Researcher: The target is elongation factor 1-beta from a TACK group archaeon. Where is the site for our antibody Fv?

The target sequence: MALINIIYKIMPSEPGEELASKIVSSIRDRVKSLNATLRDYKIEPLAFGLYTIKVLFTVPEEDDNVIDSLEDILRNTSGVSSIEVVGMTRL

The starting heavy and light chains: VH: QVQLQQSGAELVRPGASVTLSCKASGYNFKYKLLHWVKQTPVHGLEWIGTIAAGPGYTAYNQKFKGKAILTAGKSSSTAYMELRSLTSEDSAVYYCTGFYGDGQYWGQGTLVTVSA VL: DVVMTQTPLSLPVSLGDQASISCRSSQSLNDLFNLSLLHWYLQKPGQSPNLLIYKTSNLQSGVPDRFSGSGSGTDFTLKISRVEAEDLGVYFCSQESMNLTTFGGGTKLEIK

Predicted starting complex, target first:
């Protein structure tokens, strides 16, 4: 079964590393029912107390519904302002 | 059967632009990666960039930023590459390629000749 | 910048010989965000490149088992145990990561 790695950049709605950490924790909990694996994440300072979050997910290539559901979860997680795909490769 | 069908050969003048197409058949295009590759005798194979139509994702080789513009139609399963401000250095065979299932498929190549 | 250096540039052989082609990457990547995959292609005269080996050592469907791939870190090798006429052409390695793909310069496998 072919797999895809996707990196999402997530912008929090407010400054603070604590919010960024809460967002990652919430995402981890909310994606448990999906056939998608959170492989790693990074919380990086941007400017003026703002942080960006990068999350690396592995998902099955054949299941577009998993990717759509994942993106919906990411966008709708409390404290998330926006998401963007910034990396993608097929394994 | 999966196929990538590329548009036909182009003979163009310096300074013009050209748009090449690559149509995927036999496969759902939405979350699949499609790559564009340039081949010349001097430089061999060079990756130009990658597009995934669903997420609107593109990535470019730095050498080709500003030269190449990648777009795609999700419903038509067709990817496009615009080459801008053509010079003789852009004369090449251009391929599209992608993985489907357990295979990698290449288009047949499009010859672009830039001639004064 | 990742540079893939392929040696030799030309490999003259007799049919039935063993052949070995080397591909060296300027970087070794262990970070999951920067995972790098190494593939091998054959381009026969007048054709598009075709995948032979993906992810270092996995033979593509339909590729004979006289082909093998090995390596790790920065050094990778493609081997052909007994060269046949259908194996002639130009061999390319590639390194594929999330935002960058780089090809080696190619090795022409040709008859002495």
């Amino acid at each position: 079964m072919a797999l895809i790695n996707i990196i999402y950049k997530i912008m929090p709605s407010e400054p603070g590393e604590e919010l960024a950490s809460k967002i990652v924790s919430s995402i981890r909990d909310r994606v448990k029912s999906l056939n998608a694996t959170l492989r790693d994440y990074k919380i990086e300072p941007l400017a003026f107390g703002l942080y960006t979050i990068k999350v690396l997910f592995t998902v099955p290539e054949e299941d577009d519904n998993v990717i759509d559901s994942l993106e919906d979860i990411l966008r709708n997680t409390s404290g998330v302002s926006s998401i963007e795909v910034v990396g993608m490769t097929r394994l | 059967q999966v196929q990538l069908q590329q548009s036909g050969a182009e003979l163009v003048r310096p300074g013009a632009s050209v748009t090449l197409s690559c149509k995927a058949s036999g496969y759902n295009f939405k979350y699949k990666l499609l790559h564009w590759v340039k081949q010349t005798p001097v430089h061999g194979l060079e990756w130009i960039g990658t597009i995934a139509a669903g997420p609107g994702y593109t990535a470019y080789n730095q050498k080709f930023k500003g030269k190449a513009i990648l777009t795609a139609g999700k419903s038509s399963s067709t990817a496009y590459m615009e080459l801008r401000s053509l010079t003789s250095e852009d004369s090449a065979v251009y391929y599209c390629t992608g993985f489907y299932g357990d295979g990698q498929y290449w288009g047949q190549g499009t010859l672009v000749t830039v001639s004064a | 910048d990742v540079v893939m250096t392929q040696t030799p540039l030309s490999l003259p052989v007799s049919l039935g010989d063993q052949a070995s082609i080397s591909c060296r990457s300027s970087q070794s990547l262990n970070d999951l965000f920067n995972l790098s995959l190494l593939h091998w292609y054959l381009q026969k005269p007048g054709q598009s490149p075709n995948l032979l080996i993906y992810k270092t050592s996995n033979l593509q469907s339909g590729v004979p088992d006289r082909f093998s791939g090995s390596g790790s870190g920065t050094d990778f090798t493609l081997k052909i145990s007994r060269v046949e006429a259908e194996d002639l052409g130009v061999y390319f390695c590639s390194q594929e990561s999330m935002n960058l793909t780089t090809f080696g310069g190619g090795t022409k496998l040709e008859i002495k």

Modeller: Numbering each chain sequentially, it spans the target's strands around I7, K42 and M88, the tail ending at L91, and an acidic loop and helix bearing E61, D64 and D68. All structures and binding effects here are computed predictions, not measurements.

Researcher: Take heavy Y to F at position 57 and F to W at 99, with light N to T at 99. Is that a stronger or weaker predicted binder?

Modeller: Stronger, so it becomes the baseline. Heavy F57 still covers target V85 through M88, a largely nonpolar stretch that may suit a ring without a hydroxyl. Heavy W99 offers target R90 a broader aromatic face, while light T99 only grazes the target. No single mutation can take the credit.

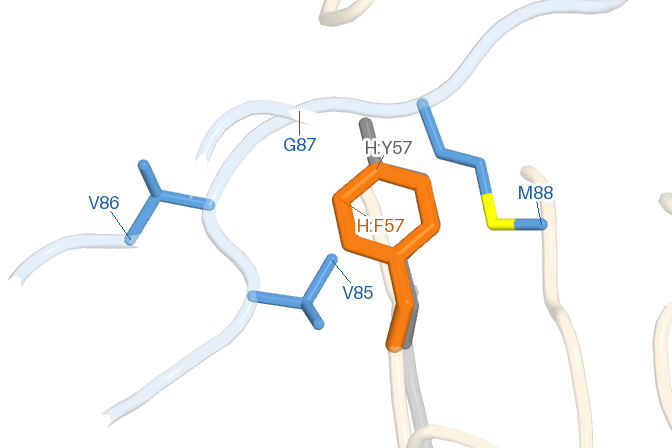
Heavy Y to F at 57 beside target V85 through M88, with the old side chain gray, the new one orange and target residues blue. Dashes in these pictures mark polar contacts in a single prediction; the text goes by what most predictions agree on, which may be fewer bonds.

Researcher: In the model, do heavy L to R at 33, light D to E at 31 and light T to F at 99 tighten or loosen the complex?

Modeller: They loosen it greatly, leaving no reliable modelled pose. Heavy L33 normally rests on target M88, T89 and R90, where arginine could be repelled by R90. Both light positions are marginal contacts in the baseline.

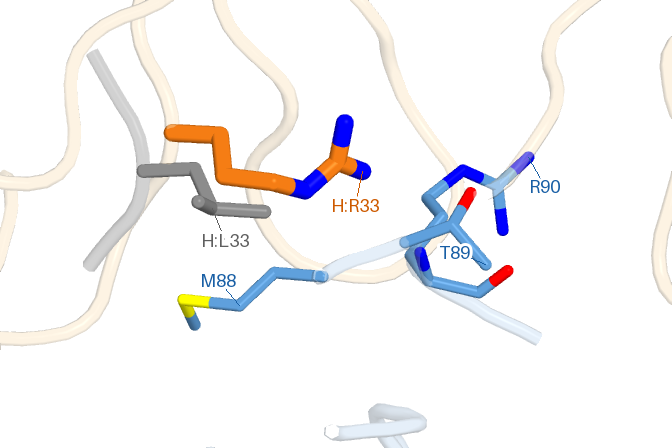
Heavy L to R at 33 with target M88, T89 and R90.

Researcher: Would I regret ordering heavy K to N at 32, L to V at 33 and F to L at 57, with light S to G at 97?

Modeller: Probably; predicted binding gets far worse, and the placement is uncertain. Asparagine cannot keep heavy K32's salt bridge to target E61, and shrinking heavy L33 and F57 plausibly leaves target M88 poorly covered.

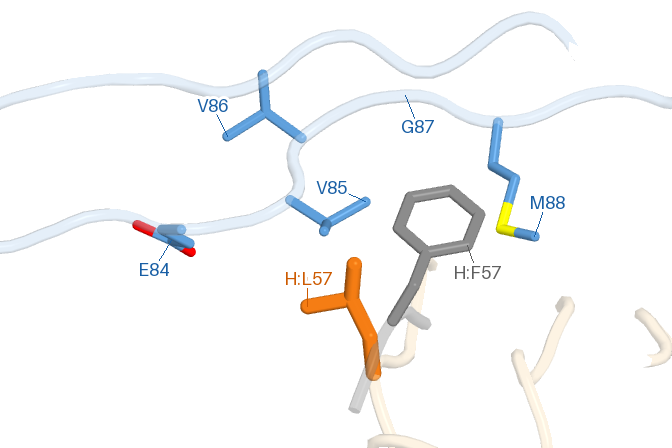
Heavy F to L at 57, overlaid on the earlier pose, with target E84 through M88.

Researcher: Assess whether heavy N to H at 28 and F to V at 57, with light K to Y at 55 and M to W at 98, damage binding.

Modeller: They do; predicted binding suffers badly, and no dependable pose emerges. The baseline's flexible light M98 lies among target N5, I7, L56 and G87 through T89, where rigid tryptophan may not fit. Heavy 57 also loses its ring.

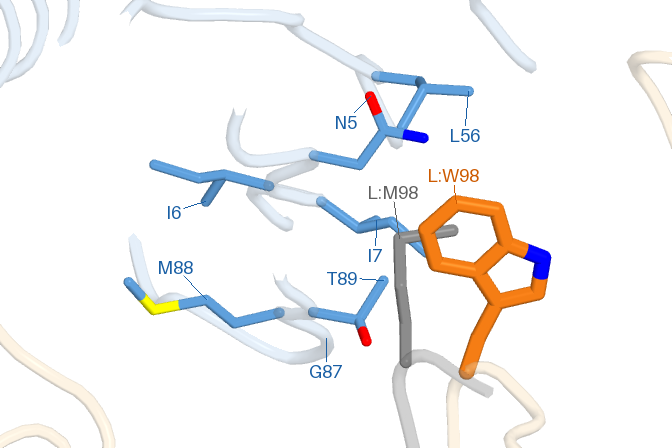
Light M to W at 98, overlaid on the earlier pose, with target N5, I7, L56 and M88.

Researcher: After heavy N to S at 28, K to R at 30 and Y to N at 31, with light F to M at 33, does it bind more or less avidly?

Modeller: Apparently neither; predicted binding looks about the same, so the baseline stays. Heavy 28 and 31 give up hydrogen bonds to target D64 and D68, but heavy R30 keeps the D68 salt bridge. Light M33 touches everything phenylalanine does, suggesting that nonpolar bulk suffices there.

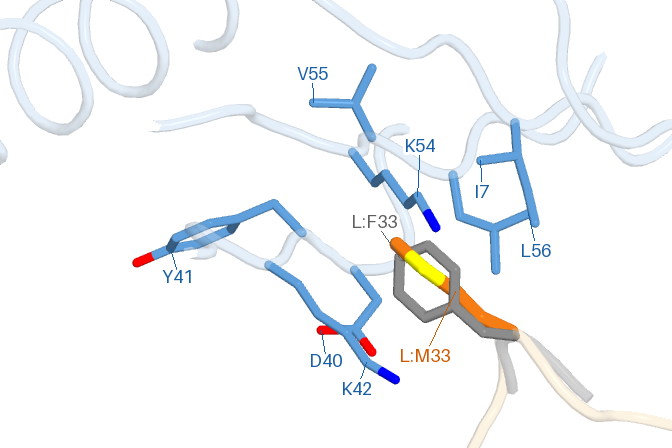
Light F to M at 33 with target I7, D40 through K42, and K54 through L56.

Researcher: Do heavy Y to R at 31 and G to P at 101, with light L to F at 37, improve binding?

Modeller: No, the prediction is far worse. Heavy R31 pairs with target D64, but heavy N28 and K30 lose their bonds to that helix. Heavy P101 loses glycine's backbone hydrogen bond to target R90, perhaps through proline's rigidity and missing amide hydrogen. Light F37 still meets target L91.

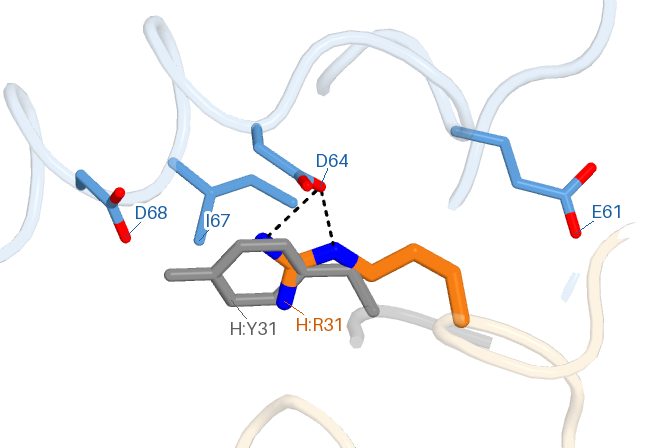
Heavy Y to R at 31 with target E61, D64, I67 and D68.

Researcher: Is a design with heavy F to I at 57 and light K to H at 55 stronger or weaker?

Modeller: Much weaker in the prediction, and the pose shifts. Heavy I57 touches target I67 but leaves V86 and G87, suggesting a branched chain cannot replace the flat ring. Light H55 only brushes target L91, which lysine packs against.

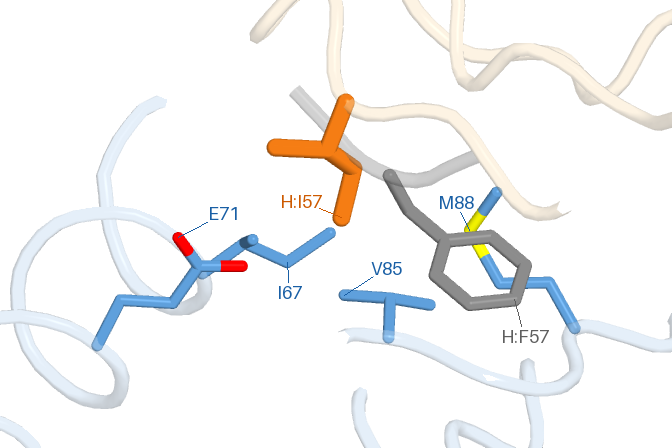
Heavy F to I at 57, the old binder overlaid on the new pose, with target I67, E71, V85 and M88.

Researcher: Do heavy F to Y at 57 and light L to I at 32 tighten or loosen the modelled complex?

Modeller: They loosen it. The restored tyrosine covers the same strand, and light I32 settles on target L56 as light M98 leaves it. Heavy K32's salt bridge to target E61 also goes. This fits a preference for phenylalanine without isolating it.

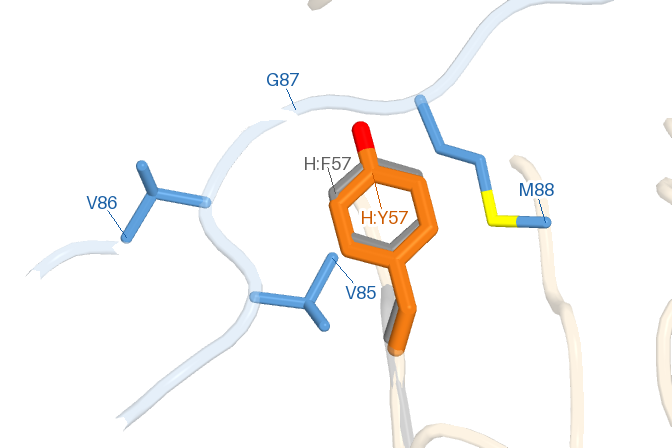
Heavy F to Y at 57 with target V85 through M88.

Researcher: Would I regret ordering heavy G to L at 101 with light F to Y at 33?

Modeller: Probably; predicted binding gets worse. Heavy L101 keeps the backbone bond to target R90 and adds one to E61. Light Y33 hydrogen-bonds to target D40 but loses Y41, K54 and V55, so its hydroxyl may cost more packing than it repays.

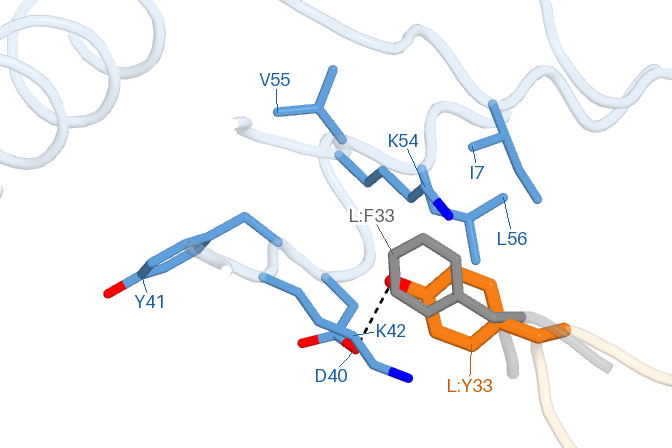
Light F to Y at 33 with target I7, D40 through K42, and K54 through L56.

Researcher: Assess whether heavy P to R at 55 and F to W at 57, with light L to S at 35, damage binding.

Modeller: They do; predicted binding suffers. Heavy R55 trades packing on target V85 and M88 for salt bridges to D64, D68 and E71, apparently displacing heavy K30 from D68. Heavy W57 leaves target V86 and G87, and light S35 makes no lasting contact. Extra charge pairs need not compensate for disturbed packing.

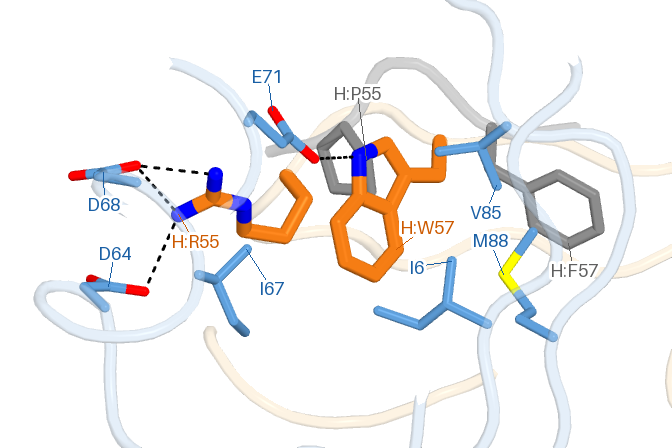
Heavy F to W at 57 and P to R at 55 with target D64, D68, E71, V85 and M88.

Researcher: After heavy N to T at 28, Y to N at 31 and W to F at 99, with light S to G at 97, does it bind more or less avidly?

Modeller: Less avidly, the model suggests. Heavy T28 lets go of target D64, and heavy N31 bonds to D64's backbone but leaves D68. Similar losses are tolerated earlier, so the smaller heavy F99 ring on target R90 may contribute. Light G97 makes only glancing contact.

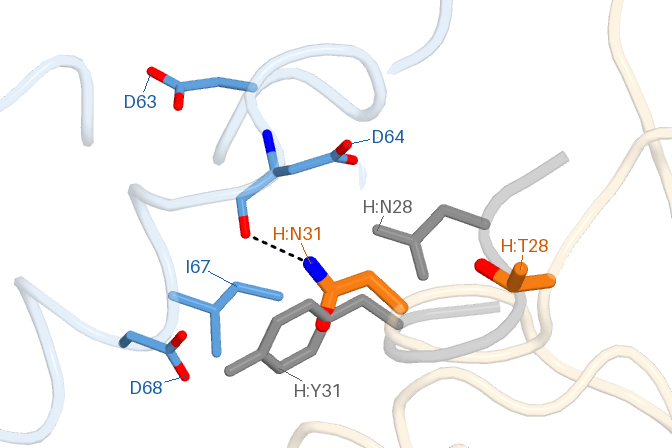
Heavy Y to N at 31 and N to T at 28 with target D63, D64, I67 and D68.

Researcher: Do heavy K to R at 30 and P to V at 55 improve binding?

Modeller: Yes, in the prediction, and both join the baseline. Heavy R30 keeps the salt bridge to target D68, and heavy V55 stays on V85 while leaving M88. Heavy N28 loses its bond to target D64, so the contacts don't explain the gain.

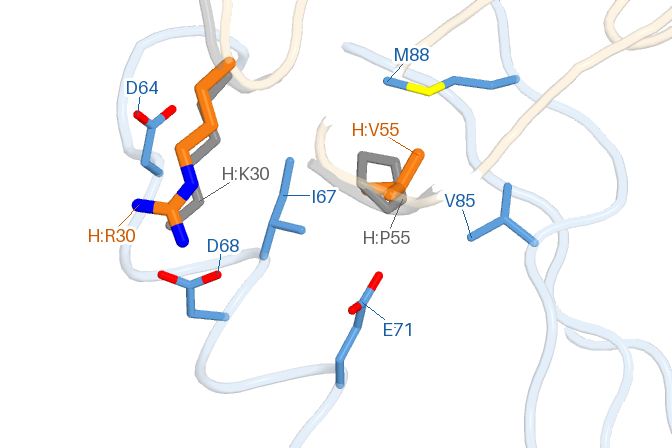
Heavy P to V at 55 and K to R at 30 with target D64, D68, V85 and M88.

Researcher: Is a design with heavy K to Y at 32 and D to G at 102, plus light L to D at 32 and L to I at 37, stronger or weaker?

Modeller: It is predicted to be much weaker. Light D32 pairs with target K54 but sits near E44, a likely repulsion. Light I37 leaves target L91, heavy Y32 finds no stable partner, and heavy G101, beside the new glycine, loses its bond to target R90.

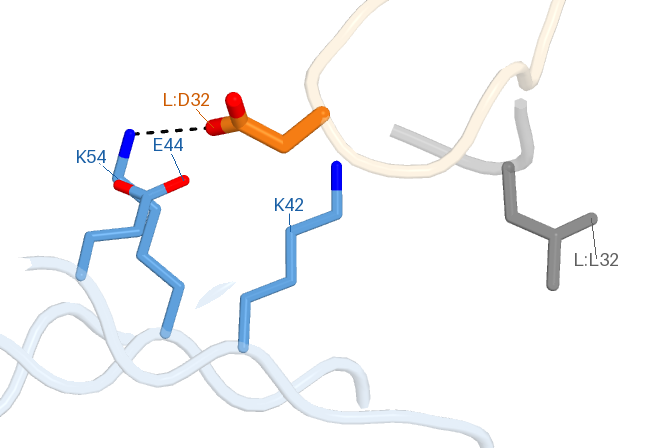
Light L to D at 32, the old binder overlaid on the new pose, with target K42, E44 and K54.

Researcher: Do heavy A to V at 52, with light N to D at 34, S to G at 97 and L to S at 100, tighten or loosen the modelled complex?

Modeller: They tighten it, and all enter the baseline. Heavy V52 brings more nonpolar bulk to target M88, and light G97 gains a backbone hydrogen bond to T89. Heavy K32 and G101 gain bonds to target E61, while light 34 and 100 have no lasting target contact. Light G97 also appears in designs that fare worse, so context may matter.

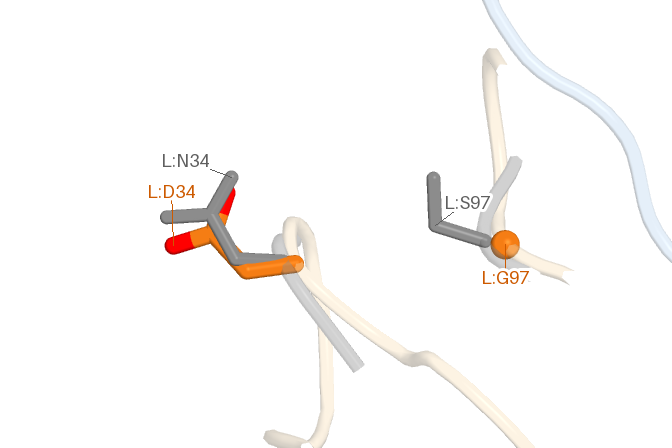
Light S to G at 97 and N to D at 34, with no target residue near enough to draw.

Researcher: Would I regret ordering heavy R to K at 30 and L to E at 33, with light M to L at 98?

Modeller: Probably; predicted binding gets far worse. Heavy K30 loses the salt bridge to target D68. Heavy E33 bonds to target R90's backbone but leaves M88, suggesting charge is a poor substitute for leucine's packing. Light L98 keeps most of methionine's contacts.

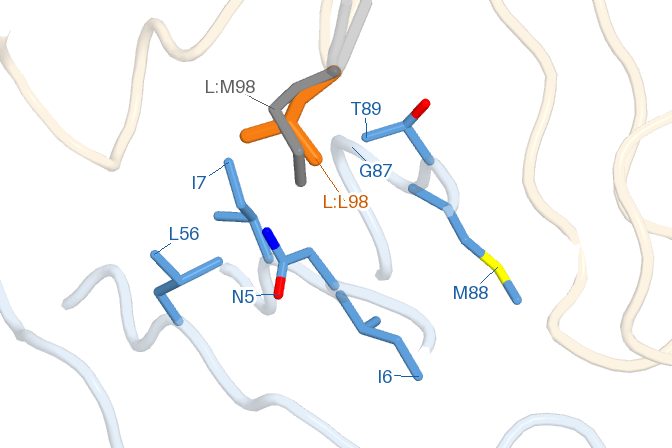
Light M to L at 98 with target N5 through I7, L56, and G87 through T89.

Researcher: Assess whether heavy R to F at 30 and V to T at 55, with light L to F at 35, damage binding.

Modeller: They do; predicted binding suffers badly. Uncharged heavy F30 cannot form the salt bridge to target D68, a plausible cause. The more polar heavy T55 moves from target V85 to M88, while light F35 stays on L91.

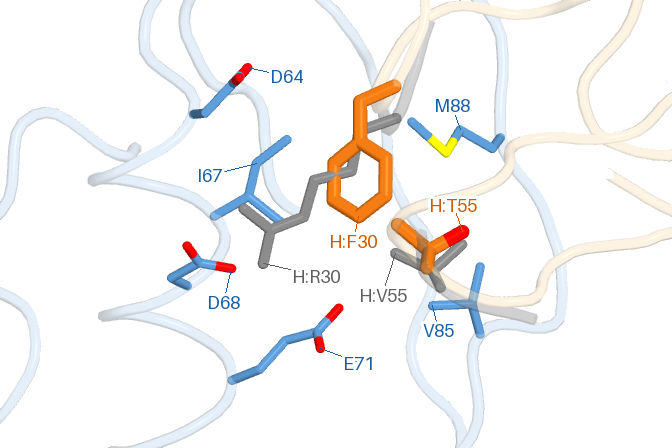
Heavy V to T at 55 and R to F at 30 with target D64, D68, V85 and M88.

Researcher: After heavy Y to L at 31 and L to Y at 33, does it bind more or less avidly?

Modeller: Far less avidly, the model suggests. Heavy L31 loses target D68. Heavy Y33 adds packing on target I4 and bonds to the T89 and R90 backbone, but its bulk may disturb its neighbours: heavy K32 loses its bonds to target E61 and D64.

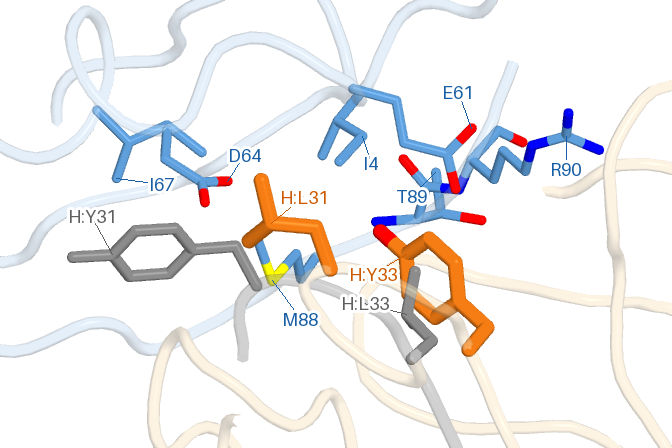
Heavy L to Y at 33 and Y to L at 31 with target I4, D64, I67, M88 and R90.

Researcher: Do heavy Y to P at 31, K to R at 32 and F to H at 57 improve binding?

Modeller: No, the prediction is far worse, and the pose moves. Heavy R32 keeps lysine's partners, but heavy P31 leaves the helix and heavy R30 loses target D68. Polar heavy H57 turns to target E71, abandoning V86 through M88.

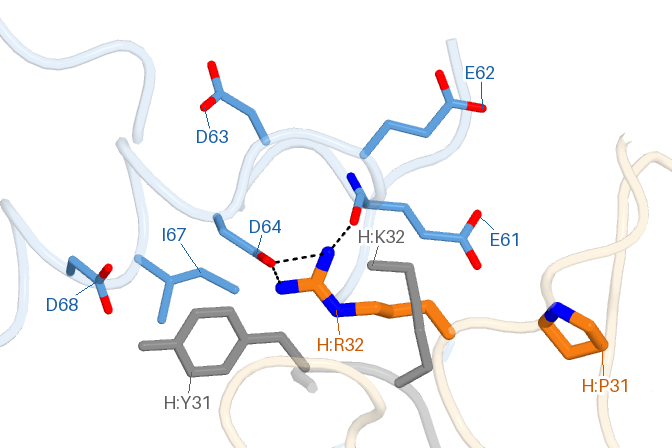
Heavy K to R at 32 and Y to P at 31 with target E61 through D64, I67 and D68.

Researcher: Which design is best overall?

Modeller: The baseline carrying heavy R30, V52, V55, F57 and W99, with light D34, G97, T99 and S100. It is predicted to bind far better than the start, with a confidently modelled interface.

Its sequences: VH: QVQLQQSGAELVRPGASVTLSCKASGYNFRYKLLHWVKQTPVHGLEWIGTIVAGVGFTAYNQKFKGKAILTAGKSSSTAYMELRSLTSEDSAVYYCTGWYGDGQYWGQGTLVTVSA VL: DVVMTQTPLSLPVSLGDQASISCRSSQSLNDLFDLSLLHWYLQKPGQSPNLLIYKTSNLQSGVPDRFSGSGSGTDFTLKISRVEAEDLGVYFCSQEGMTSTTFGGGTKLEIK

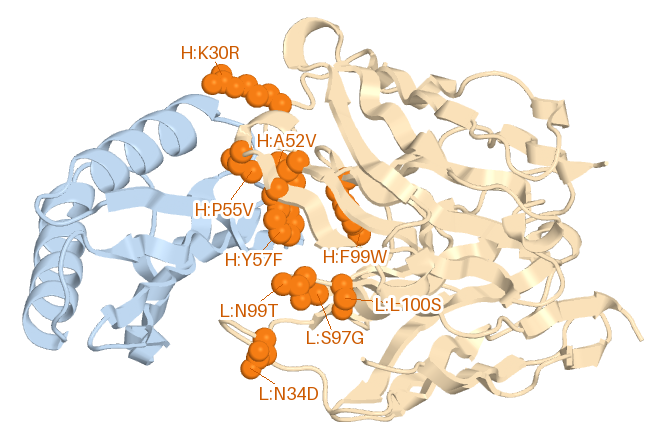
The whole final complex, target pale blue and binder pale orange, with side chains that differ from the start as orange spheres.

Researcher: What does this target want from a binder?

Modeller: The predictions favor nonpolar cover along the target's V85 to R90 strand: phenylalanine at heavy 57, leucine at heavy 33, valines at heavy 52 and 55, and tryptophan at heavy 99. Light M98 packs between strands, light 33 suits phenylalanine or methionine, and glycines at light 97 and heavy 101 make backbone bonds. The acidic loop and helix suit positive charges at heavy 30 and 32, with tyrosine between them, though asparagine can be tolerated there.

They argue against charge or extra bulk at heavy 33, replacing heavy F57, removing the charge at heavy 30, and trading packing for polar bonds. Because mutations come in groups, each preference remains an inference.